Student: What is the starting design, and how does it sit?

Tutor: It is an antibody Fv against a HIRAN domain-containing protein from Anthozoa. All structures and binding effects here are computed, not measured.

The target is: MFEMYIEATVRGYHAYLDDASVRIGEILACEMELDNSHDKYAVAIKNQDGNLVGHVPKELSRLFHKFLDDFGELEAECIGNRLNAGKGKGVEIPVDYRLVGNDVYLGKLKRKLSKKDFADDINMSKIQRIIES

The starting heavy and light chains are: VH: DVQLQESGPSLVKPSQTLSLTCSVTGDSITNYSISWIRKFPGNRLEYMGYVSHFGLTYYNPSLKSRISITRDTSKNQYYLDLNSVTTEDTATYYCANFGGVYWGQGTLVTVSA VL: DIVLTQSPATLSVTPGNSVSLSCRASQSIGRNLHWYQQKSHESPRLLIKYAETRLSGIPSRFRGRGRGTRFRLSINSVETEDFGMYFCQQRYDSNRTFGGGTKLEIK

Structure prediction before any mutation:
């Protein structure tokens, strides 16, 4: 089993501010939002109480949705306070996305992300073997 | 606020198992992943490994034959076991969340005959 | 293992002056580099995450820069509370190695 990390954000946080809180260090669940009639590739981000706190950014969402659909594991760790960078993305939560899966799949995913126009805007770790305990 | 505190013996004899506990208050450990780090005499820090909130682990290769990192969600605690210790394992041991934001106070463990 | 080499080992400074601490990685790690401060009898304190991002509550006199293999932590107008050890940590590899540290001391 292998893992990698992707530094990015959770988007749409301000729409959910009244319903949920997120602490630095907290692990957030990442789930395919199969009942989303407006975006079939949406990936919802939920706190440990099950409350929606936002979504995976559109630039990542299709690849992450397919990764989950192919039995990958995905989670997000809050790494900072919520922010609005003024780029029209609204309020965002800075996170590390942790992907767990086979090395061939993670290798392809990393390669696809490295070829995107925004590749210099994301920060990816090494693909590393891990052990179930 | 989330707080971490290490506990366990301060003195362990060579060849024994070093066992430490990281107690967490202010939130459930199901919401976090935790790391163990140690600081040797002479100010050298060594990353020992981590356990995710799902129980997946990574161990430093230099320790992987001797180390175990576990948790008990009902007690809201993490554990470090280090087998077959030598005097080279004398250090201050810290638990920290995976992101490195919350750290315990550290506990000094001396390995001596 | 990814080796992080910090220099200088010791840096003596008069309060009010500015300093720059160096961390070099043995291979490219992107921006996967954290900076910690550790004062005597205290736990490490995260200052800078991912090379350049200050943690909330960290004074603006601390600035991180770098990408790839070369990283720097700058402290403008050093204050007396800034003396202590500074460590870089890479987080590119799951074996999250630390540098050997730089001791910042009063001149």
């Amino acid at each position: 089993m292998f893992e990698m990390y992707i530094e990015a954000t959770v988007r749409g946080y301000h729409a959910y501010l009244d319903d949920a809180s997120v602490r630095i260090g907290e692990i957030l669940a990442c789930e395919m939002e199969l009942d989303n009639s407006h975006d079939k590739y949406a990936v919802a981000i939920k706190n440990q109480d099950g409350n929606l706190v936002g979504h995976v950014p559109k630039e990542l969402s299709r690849l992450f949705h397919k990764f989950l659909d192919d039995f990958g594991e995905l989670e997000a760790e809050c790494i900072g306070n919520r922010l609005n960078a003024g780029k029209g993305k609204g309020v965002e939560i800075p996170v590390d996305y942790r992907l767990v899966g086979n090395d061939v799949y993670l290798g392809k995913l990393k390669r696809k992300l490295s070829k995107k126009d925004f590749a210099d805007d994301i920060n990816m770790s090494k693909i590393q073997r891990i052990i179930e305990s | 606020d989330v707080q971490l505190q290490e506990s366990g013996p301060s003195l362990v004899k060579p060849s024994q198992t070093l066992s430490l506990t990281c107690s967490v208050t202010g939130d459930s450990i199901t919401n976090y992943s935790i790391s163990w780090i140690r600081k040797f005499p002479g100010n050298r820090l060594e990353y020992m490994g981590y356990v995710s909130h799902f129980g997946l682990t990574y161990y430093n290769p230099s320790l992987k034959s001797r180390i175990s990192i576990t948790r008990d969600t009902s007690k809201n605690q993490y554990y470090l076991d280090l087998n077959s210790v030598t005097t080279e394992d004398t250090a201050t041991y810290y638990c920290a969340n995976f992101g490195g934001v919350y750290w315990g106070q550290g506990t000094l463990v001396t390995v001596s005959a | 293992d990814i080796v992080l080499t910090q220099s200088p080992a010791t840096l003596s400074v008069t309060p009010g002056n500015s300093v720059s601490l160096s961390c070099r990685a043995s291979q490219s790690i992107g921006r996967n580099l954290h900076w910690y401060q550790q004062k005597s009898h205290e736990s490490p304190r995260l200052l800078i995450k991912y090379a350049e991002t200050r943690l909330s509550g960290i004074p603006s006199r601390f600035r991180g820069r770098g990408r790839g293999t070369r990283f720097r932590l700058s402290i403008n107008s050093v204050e007396t509370e800034d003396f202590g050890m500074y460590f870089c940590q890479q987080r590119y590899d799951s074996n999250r190695t630390f540098g050997g540290g730089t001791k910042l001391e009063i001149k």

Numbering runs sequentially along each chain. Heavy CDR-H1 lies along target residues 23 to 27, CDR-H2 meets the target's two ends, and CDR-H3 reaches its Tyr5 and Glu77. The light chain covers target Ile79, Asp96 and the loop around Asn123.

Student: After heavy Phe54Ile and light Tyr92Ala, how well does it bind?

Tutor: Probably far less well, and no reliable pose emerges. In CDR-L3, light Tyr92 rests against target Ser125 and Lys126, while heavy Phe54 only grazes target Glu75. Losing the tyrosine ring may be the greater cost, though neither mutation is isolated.

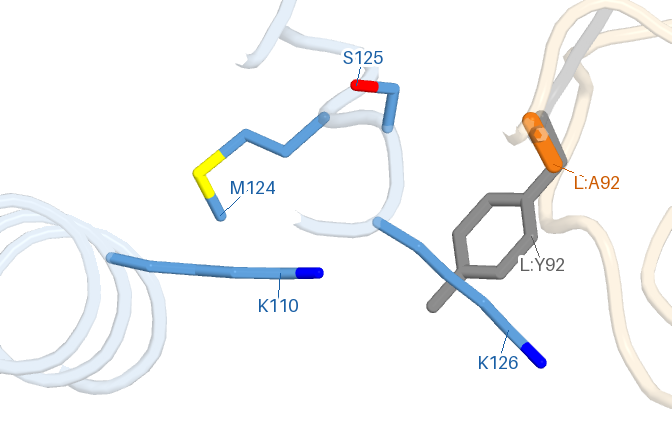
Light Tyr92Ala near target Ser125 and Lys126, with the old side chain gray, the new orange and the target blue. The close-ups each come from a single predicted structure, whose polar contacts are dashed; only those that persist from model to model count as bonds in the text.

Student: Up, down or flat: what do heavy Tyr50Leu and Ser52Phe do to binding?

Tutor: Sharply down, by prediction, with the pose uncertain. Leucine cannot reproduce heavy Tyr50's hydrogen bond to target Glu3, and phenylalanine may crowd the spot where Ser52 skims target Arg98.

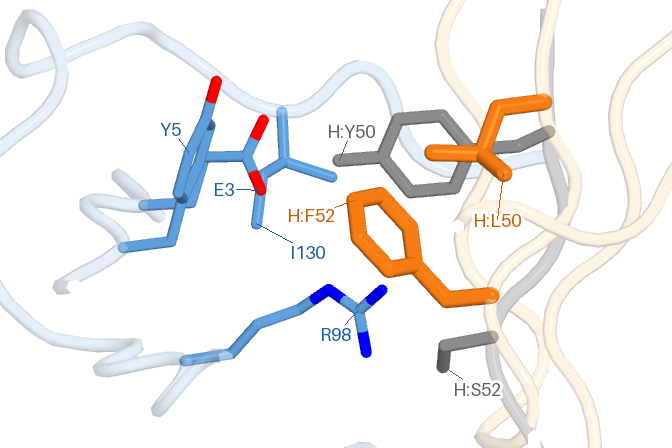
Heavy Tyr50Leu and Ser52Phe near target Glu3 and Arg98.

Student: How does heavy Asn31Arg with light Asn32Phe fare against the parent sequence?

Tutor: Far worse in the prediction, which finds no dependable pose. Heavy Asn31 contacts target Ile27 and Gln48. Light Asn32, in CDR-L1, hydrogen-bonds to target Asn123 and the Met124 backbone, which a phenyl ring cannot do. Either mutation could be responsible.

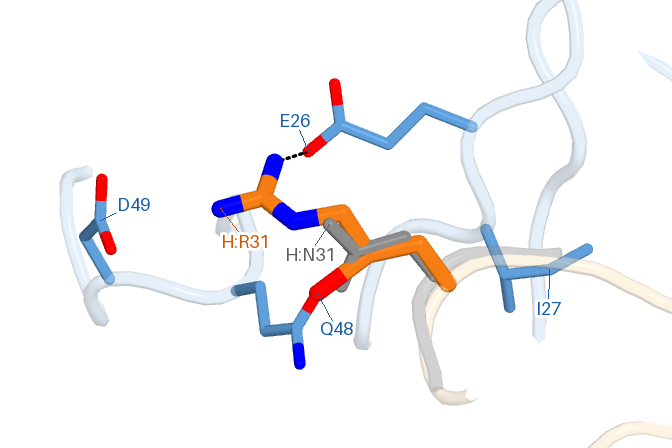
Heavy Asn31Arg near target Ile27 and Gln48.

Student: Would heavy Tyr32Val and light Tyr50Val loosen the hold?

Tutor: Yes, it is expected to loosen greatly, leaving no clear placement. Heavy Tyr32 lies against target Gly25 and Glu26. Light Tyr50, in CDR-L2, covers target Glu7 and Ile79 and hydrogen-bonds to Asp96. Valine has neither the reach nor the hydroxyl.

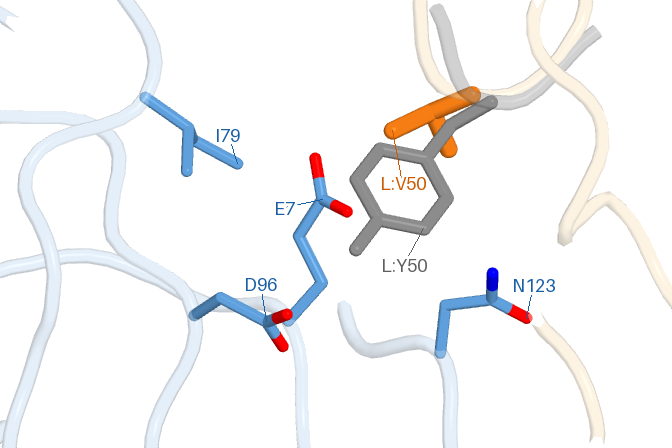
Light Tyr50Val near target Glu7, Ile79 and Asp96.

Student: Does binding rise after heavy Tyr58Gly and light Gly30Arg?

Tutor: No, predicted binding falls steeply, and the pose is unresolved. Glycine removes the ring heavy Tyr58 lays against target Gln128, and arginine may not fit where light Gly30 brushes target Asn123.

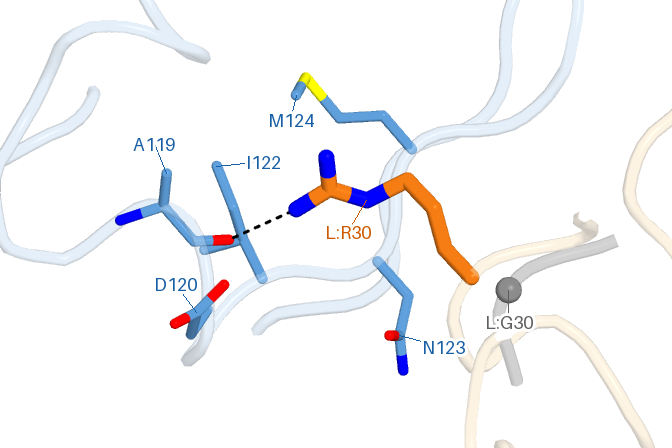
Light Gly30Arg near target Asp120 and Asn123.

Student: Do heavy Tyr50Trp, Gly99Ile and Tyr102Met enhance binding?

Tutor: No, they greatly reduce modelled binding, with no trustworthy pose. They alter the residue bonding to target Glu3 and two CDR-H3 contacts: Gly99's backbone bond to target Glu77, and Tyr102's packing and hydrogen bond at target Ile24. Their effects cannot be separated.

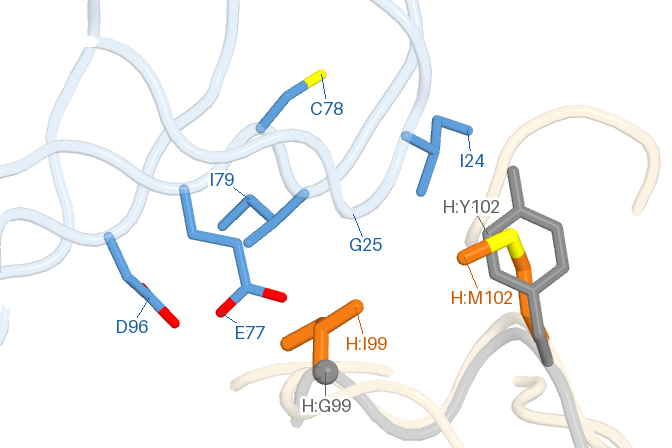
Heavy Gly99Ile and Tyr102Met near target Ile24 and Glu77.

Student: How well does it bind after heavy Ile29Leu and Leu56Trp?

Tutor: Probably better, and this variant becomes the parent sequence. In CDR-H2, Trp56 keeps leucine's contacts with target Met1, Ile130 and Glu132, extends to Val100 and Ile131, and hydrogen-bonds to Glu73. A broad ring with an NH plausibly suits this greasy patch with acidic edges. Heavy Leu29 only grazes the target, but nearby contacts shift, so it may contribute.

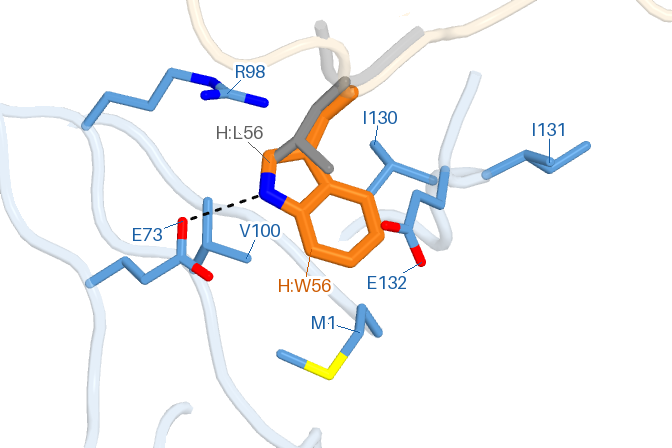
Heavy Leu56Trp among target Met1, Glu73, Val100 and Ile130.

Student: Which way does binding go with heavy Asn31Arg and Val101Ala?

Tutor: Up, by prediction, and both are kept. Heavy Arg31 still lies against target Ile27 and adds packing and a backbone hydrogen bond at Gln48, perhaps helped by its length. Heavy Ala101 largely gives up valine's contact with target Ile24. Since Arg31 is acceptable here, light Asn32Phe looks the likelier cause of the earlier loss.

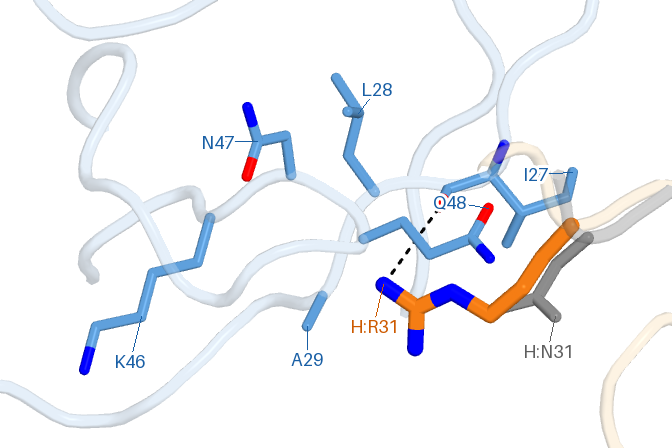
Heavy Asn31Arg near target Ile27 and Gln48.

Student: How do heavy Arg31Ile and light Asn32His fare?

Tutor: Far worse, as modelled, without a settled pose. Isoleucine may not span target Ile27 and Gln48 as arginine does, and histidine may miss light Asn32's bonds to target Asn123 and Met124. Both rings tried at light 32 accompany large losses, though never alone.

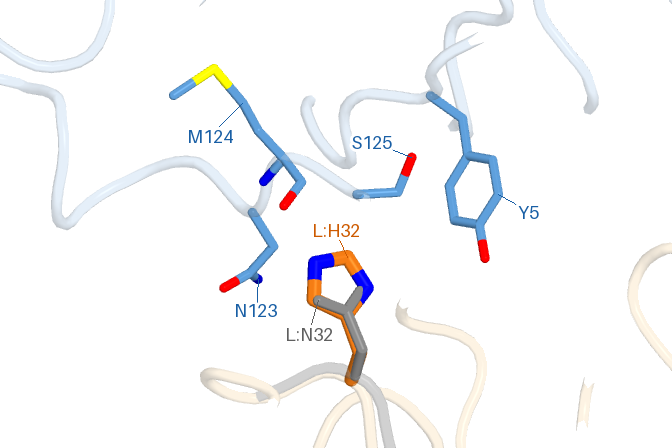
Light Asn32His near target Asn123 and Met124.

Student: Would you expect heavy Tyr32Val and Tyr50His to loosen the hold?

Tutor: No, the predicted hold tightens, so both carry forward. Heavy His50 preserves the bond to target Glu3. Heavy Val32 only skims target Gly25, which heavy Leu29 now packs against, and heavy Asp27 loses its salt bridge to target Arg23. These contacts don't explain the gain. The result does cast suspicion on light Tyr50Val in the earlier valine pair.

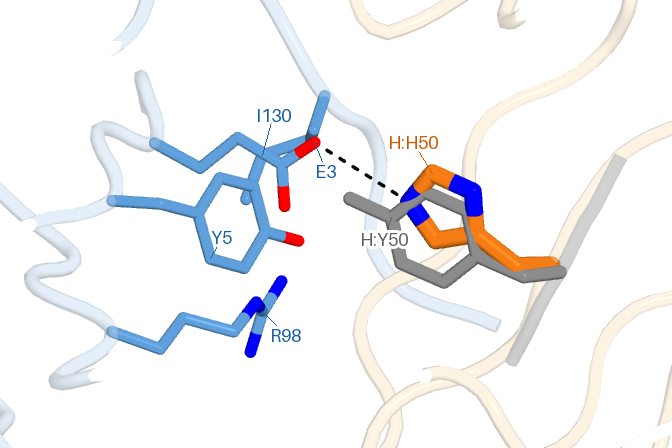
Heavy Tyr50His near target Glu3 and Tyr5.

Student: Does binding rise with light Tyr50Asn and Tyr92Arg?

Tutor: No, computed binding drops a long way, and no convincing pose remains. Asparagine is probably too short to cover target Glu7, Ile79 and Asp96, and arginine brings positive charge beside target Lys126.

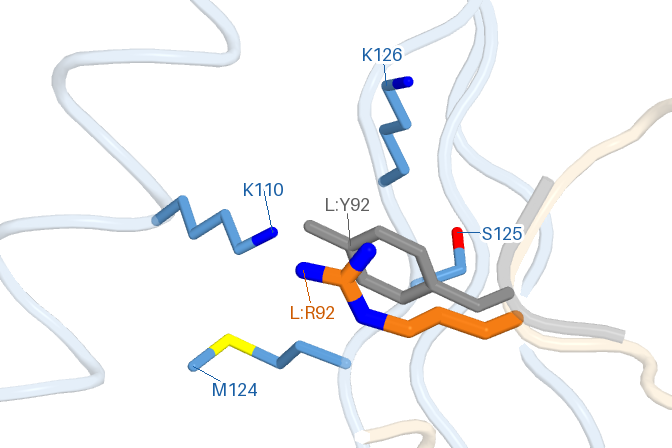
Light Tyr92Arg near target Lys110, Ser125 and Lys126.

Student: Does the heavy Tyr102His and light Tyr50His variant enhance binding?

Tutor: No, predicted binding is about unchanged, and the parent sequence stays. Heavy His102 keeps the bond to target Ile24's backbone but loses the packing. Light His50 leaves target Ile79, still meets Glu7, and hydrogen-bonds to Asp96 and Asn123. A polar ring seems sufficient at both sites.

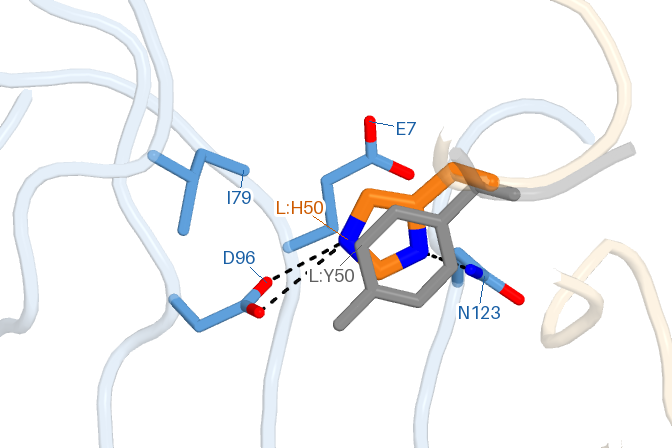
Light Tyr50His near target Glu7, Asp96 and Asn123.

Student: After heavy Ser28Trp and Trp56Tyr, how well does it bind?

Tutor: Probably less well. Heavy Tyr56 retains tryptophan's contacts, including the bond to target Glu73. Heavy Trp28 trades a backbone bond to target Gln48 for packing on Arg23 and Glu26, while heavy Leu29 comes away from target Gly25 and Glu26. That suggests a disturbed CDR-H1, though the smaller ring at 56 could matter too.

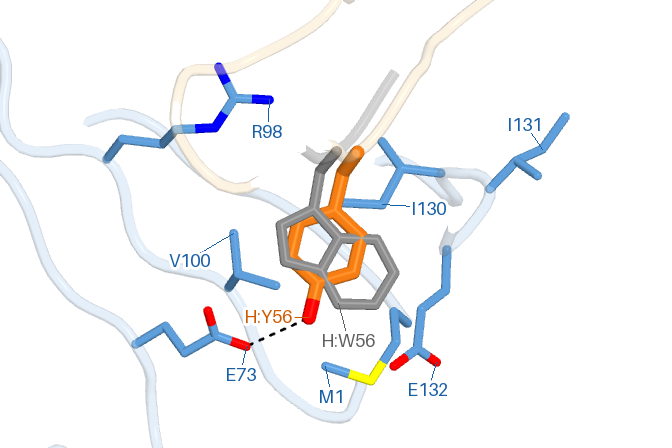
Heavy Trp56Tyr among target Met1, Glu73, Val100 and Ile130.

Student: Up, down or flat for heavy Ser33Thr, Phe54Lys and Gly99Trp?

Tutor: Up in the prediction, making this the parent sequence. Heavy Lys54 exchanges packing on target Glu75 for a salt bridge to Glu73, a natural match for this acidic strand. Heavy Trp99 keeps the backbone bond to target Glu77 and adds packing there and on Ile79. So position 99 has room for bulk, despite the earlier variant containing isoleucine. Heavy Thr33, like serine, makes only glancing contact. No mutation can be credited alone.

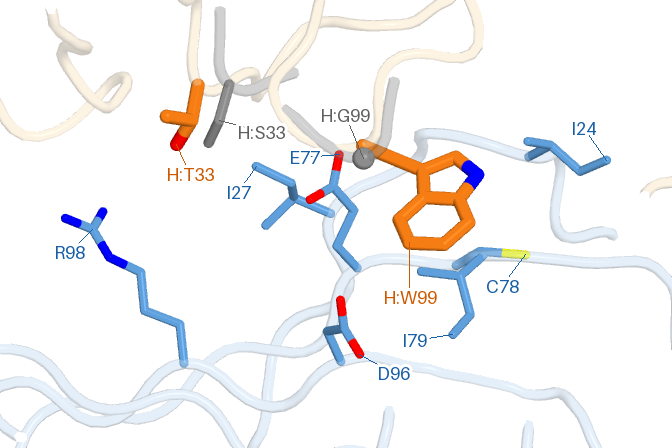
Heavy Gly99Trp and Ser33Thr near target Ile27, Glu77, Ile79 and Arg98.

Student: How do heavy Ser28Asp and Phe98Lys fare against it?

Tutor: Far worse, by prediction. Heavy Asp28 keeps the backbone bond to target Gln48. Heavy Lys98 still contacts target Tyr5, adding a hydrogen bond there and a salt bridge to Glu77, but heavy His50 loses its bond to target Glu3. Perhaps the new bonds cannot repay the cost of burying a charge in place of a ring, though Asp28 may share the blame.

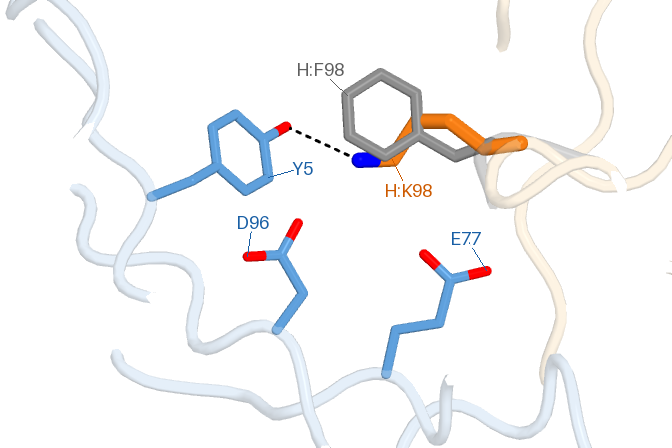
Heavy Phe98Lys near target Tyr5 and Glu77.

Student: Which design is best overall?

Tutor: The one carrying heavy Ile29Leu, Asn31Arg, Tyr32Val, Ser33Thr, Tyr50His, Phe54Lys, Leu56Trp, Gly99Trp and Val101Ala, with the light chain unchanged. It is predicted to bind far better than the start, with a confidently modelled interface.

Its sequences are: VH: DVQLQESGPSLVKPSQTLSLTCSVTGDSLTRVTISWIRKFPGNRLEYMGHVSHKGWTYYNPSLKSRISITRDTSKNQYYLDLNSVTTEDTATYYCANFWGAYWGQGTLVTVSA VL: DIVLTQSPATLSVTPGNSVSLSCRASQSIGRNLHWYQQKSHESPRLLIKYAETRLSGIPSRFRGRGRGTRFRLSINSVETEDFGMYFCQQRYDSNRTFGGGTKLEIK

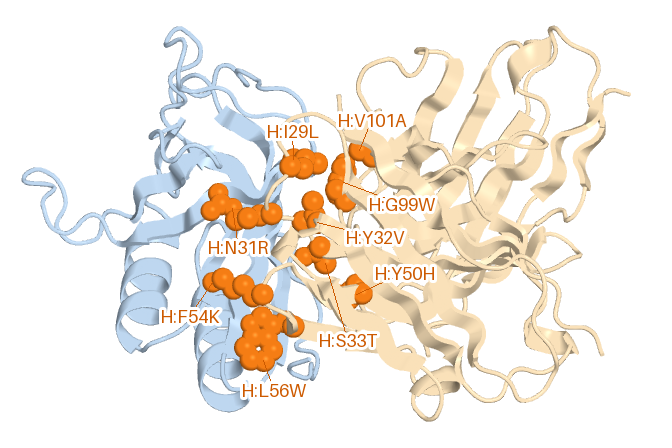
The final complex, with the target pale blue, the binder pale orange and the changed side chains as orange spheres.

Student: What does this target want from a binder?

Tutor: With the caution that mutations always come in groups, the predictions favor large aromatics at heavy 56, over target Met1, Val100 and Ile130, and at heavy 99, over target Glu77 and Ile79. They favor lysine at heavy 54 facing target Glu73, arginine at heavy 31 along target Ile27, and phenylalanine at heavy 98 against target Tyr5.

Tyrosine or histidine suits heavy 50, heavy 102 and light 50, which bond to target Glu3, Ile24 and Asp96 respectively. Light Asn32, light Tyr92 and heavy Tyr58 seem worth keeping against the target loop from Asn123 to Gln128.

The predictions argue against short side chains at light 50, rings at light 32, bulk at heavy 28, heavy 52 or light 30, and lysine at heavy 98, even where it offers a salt bridge.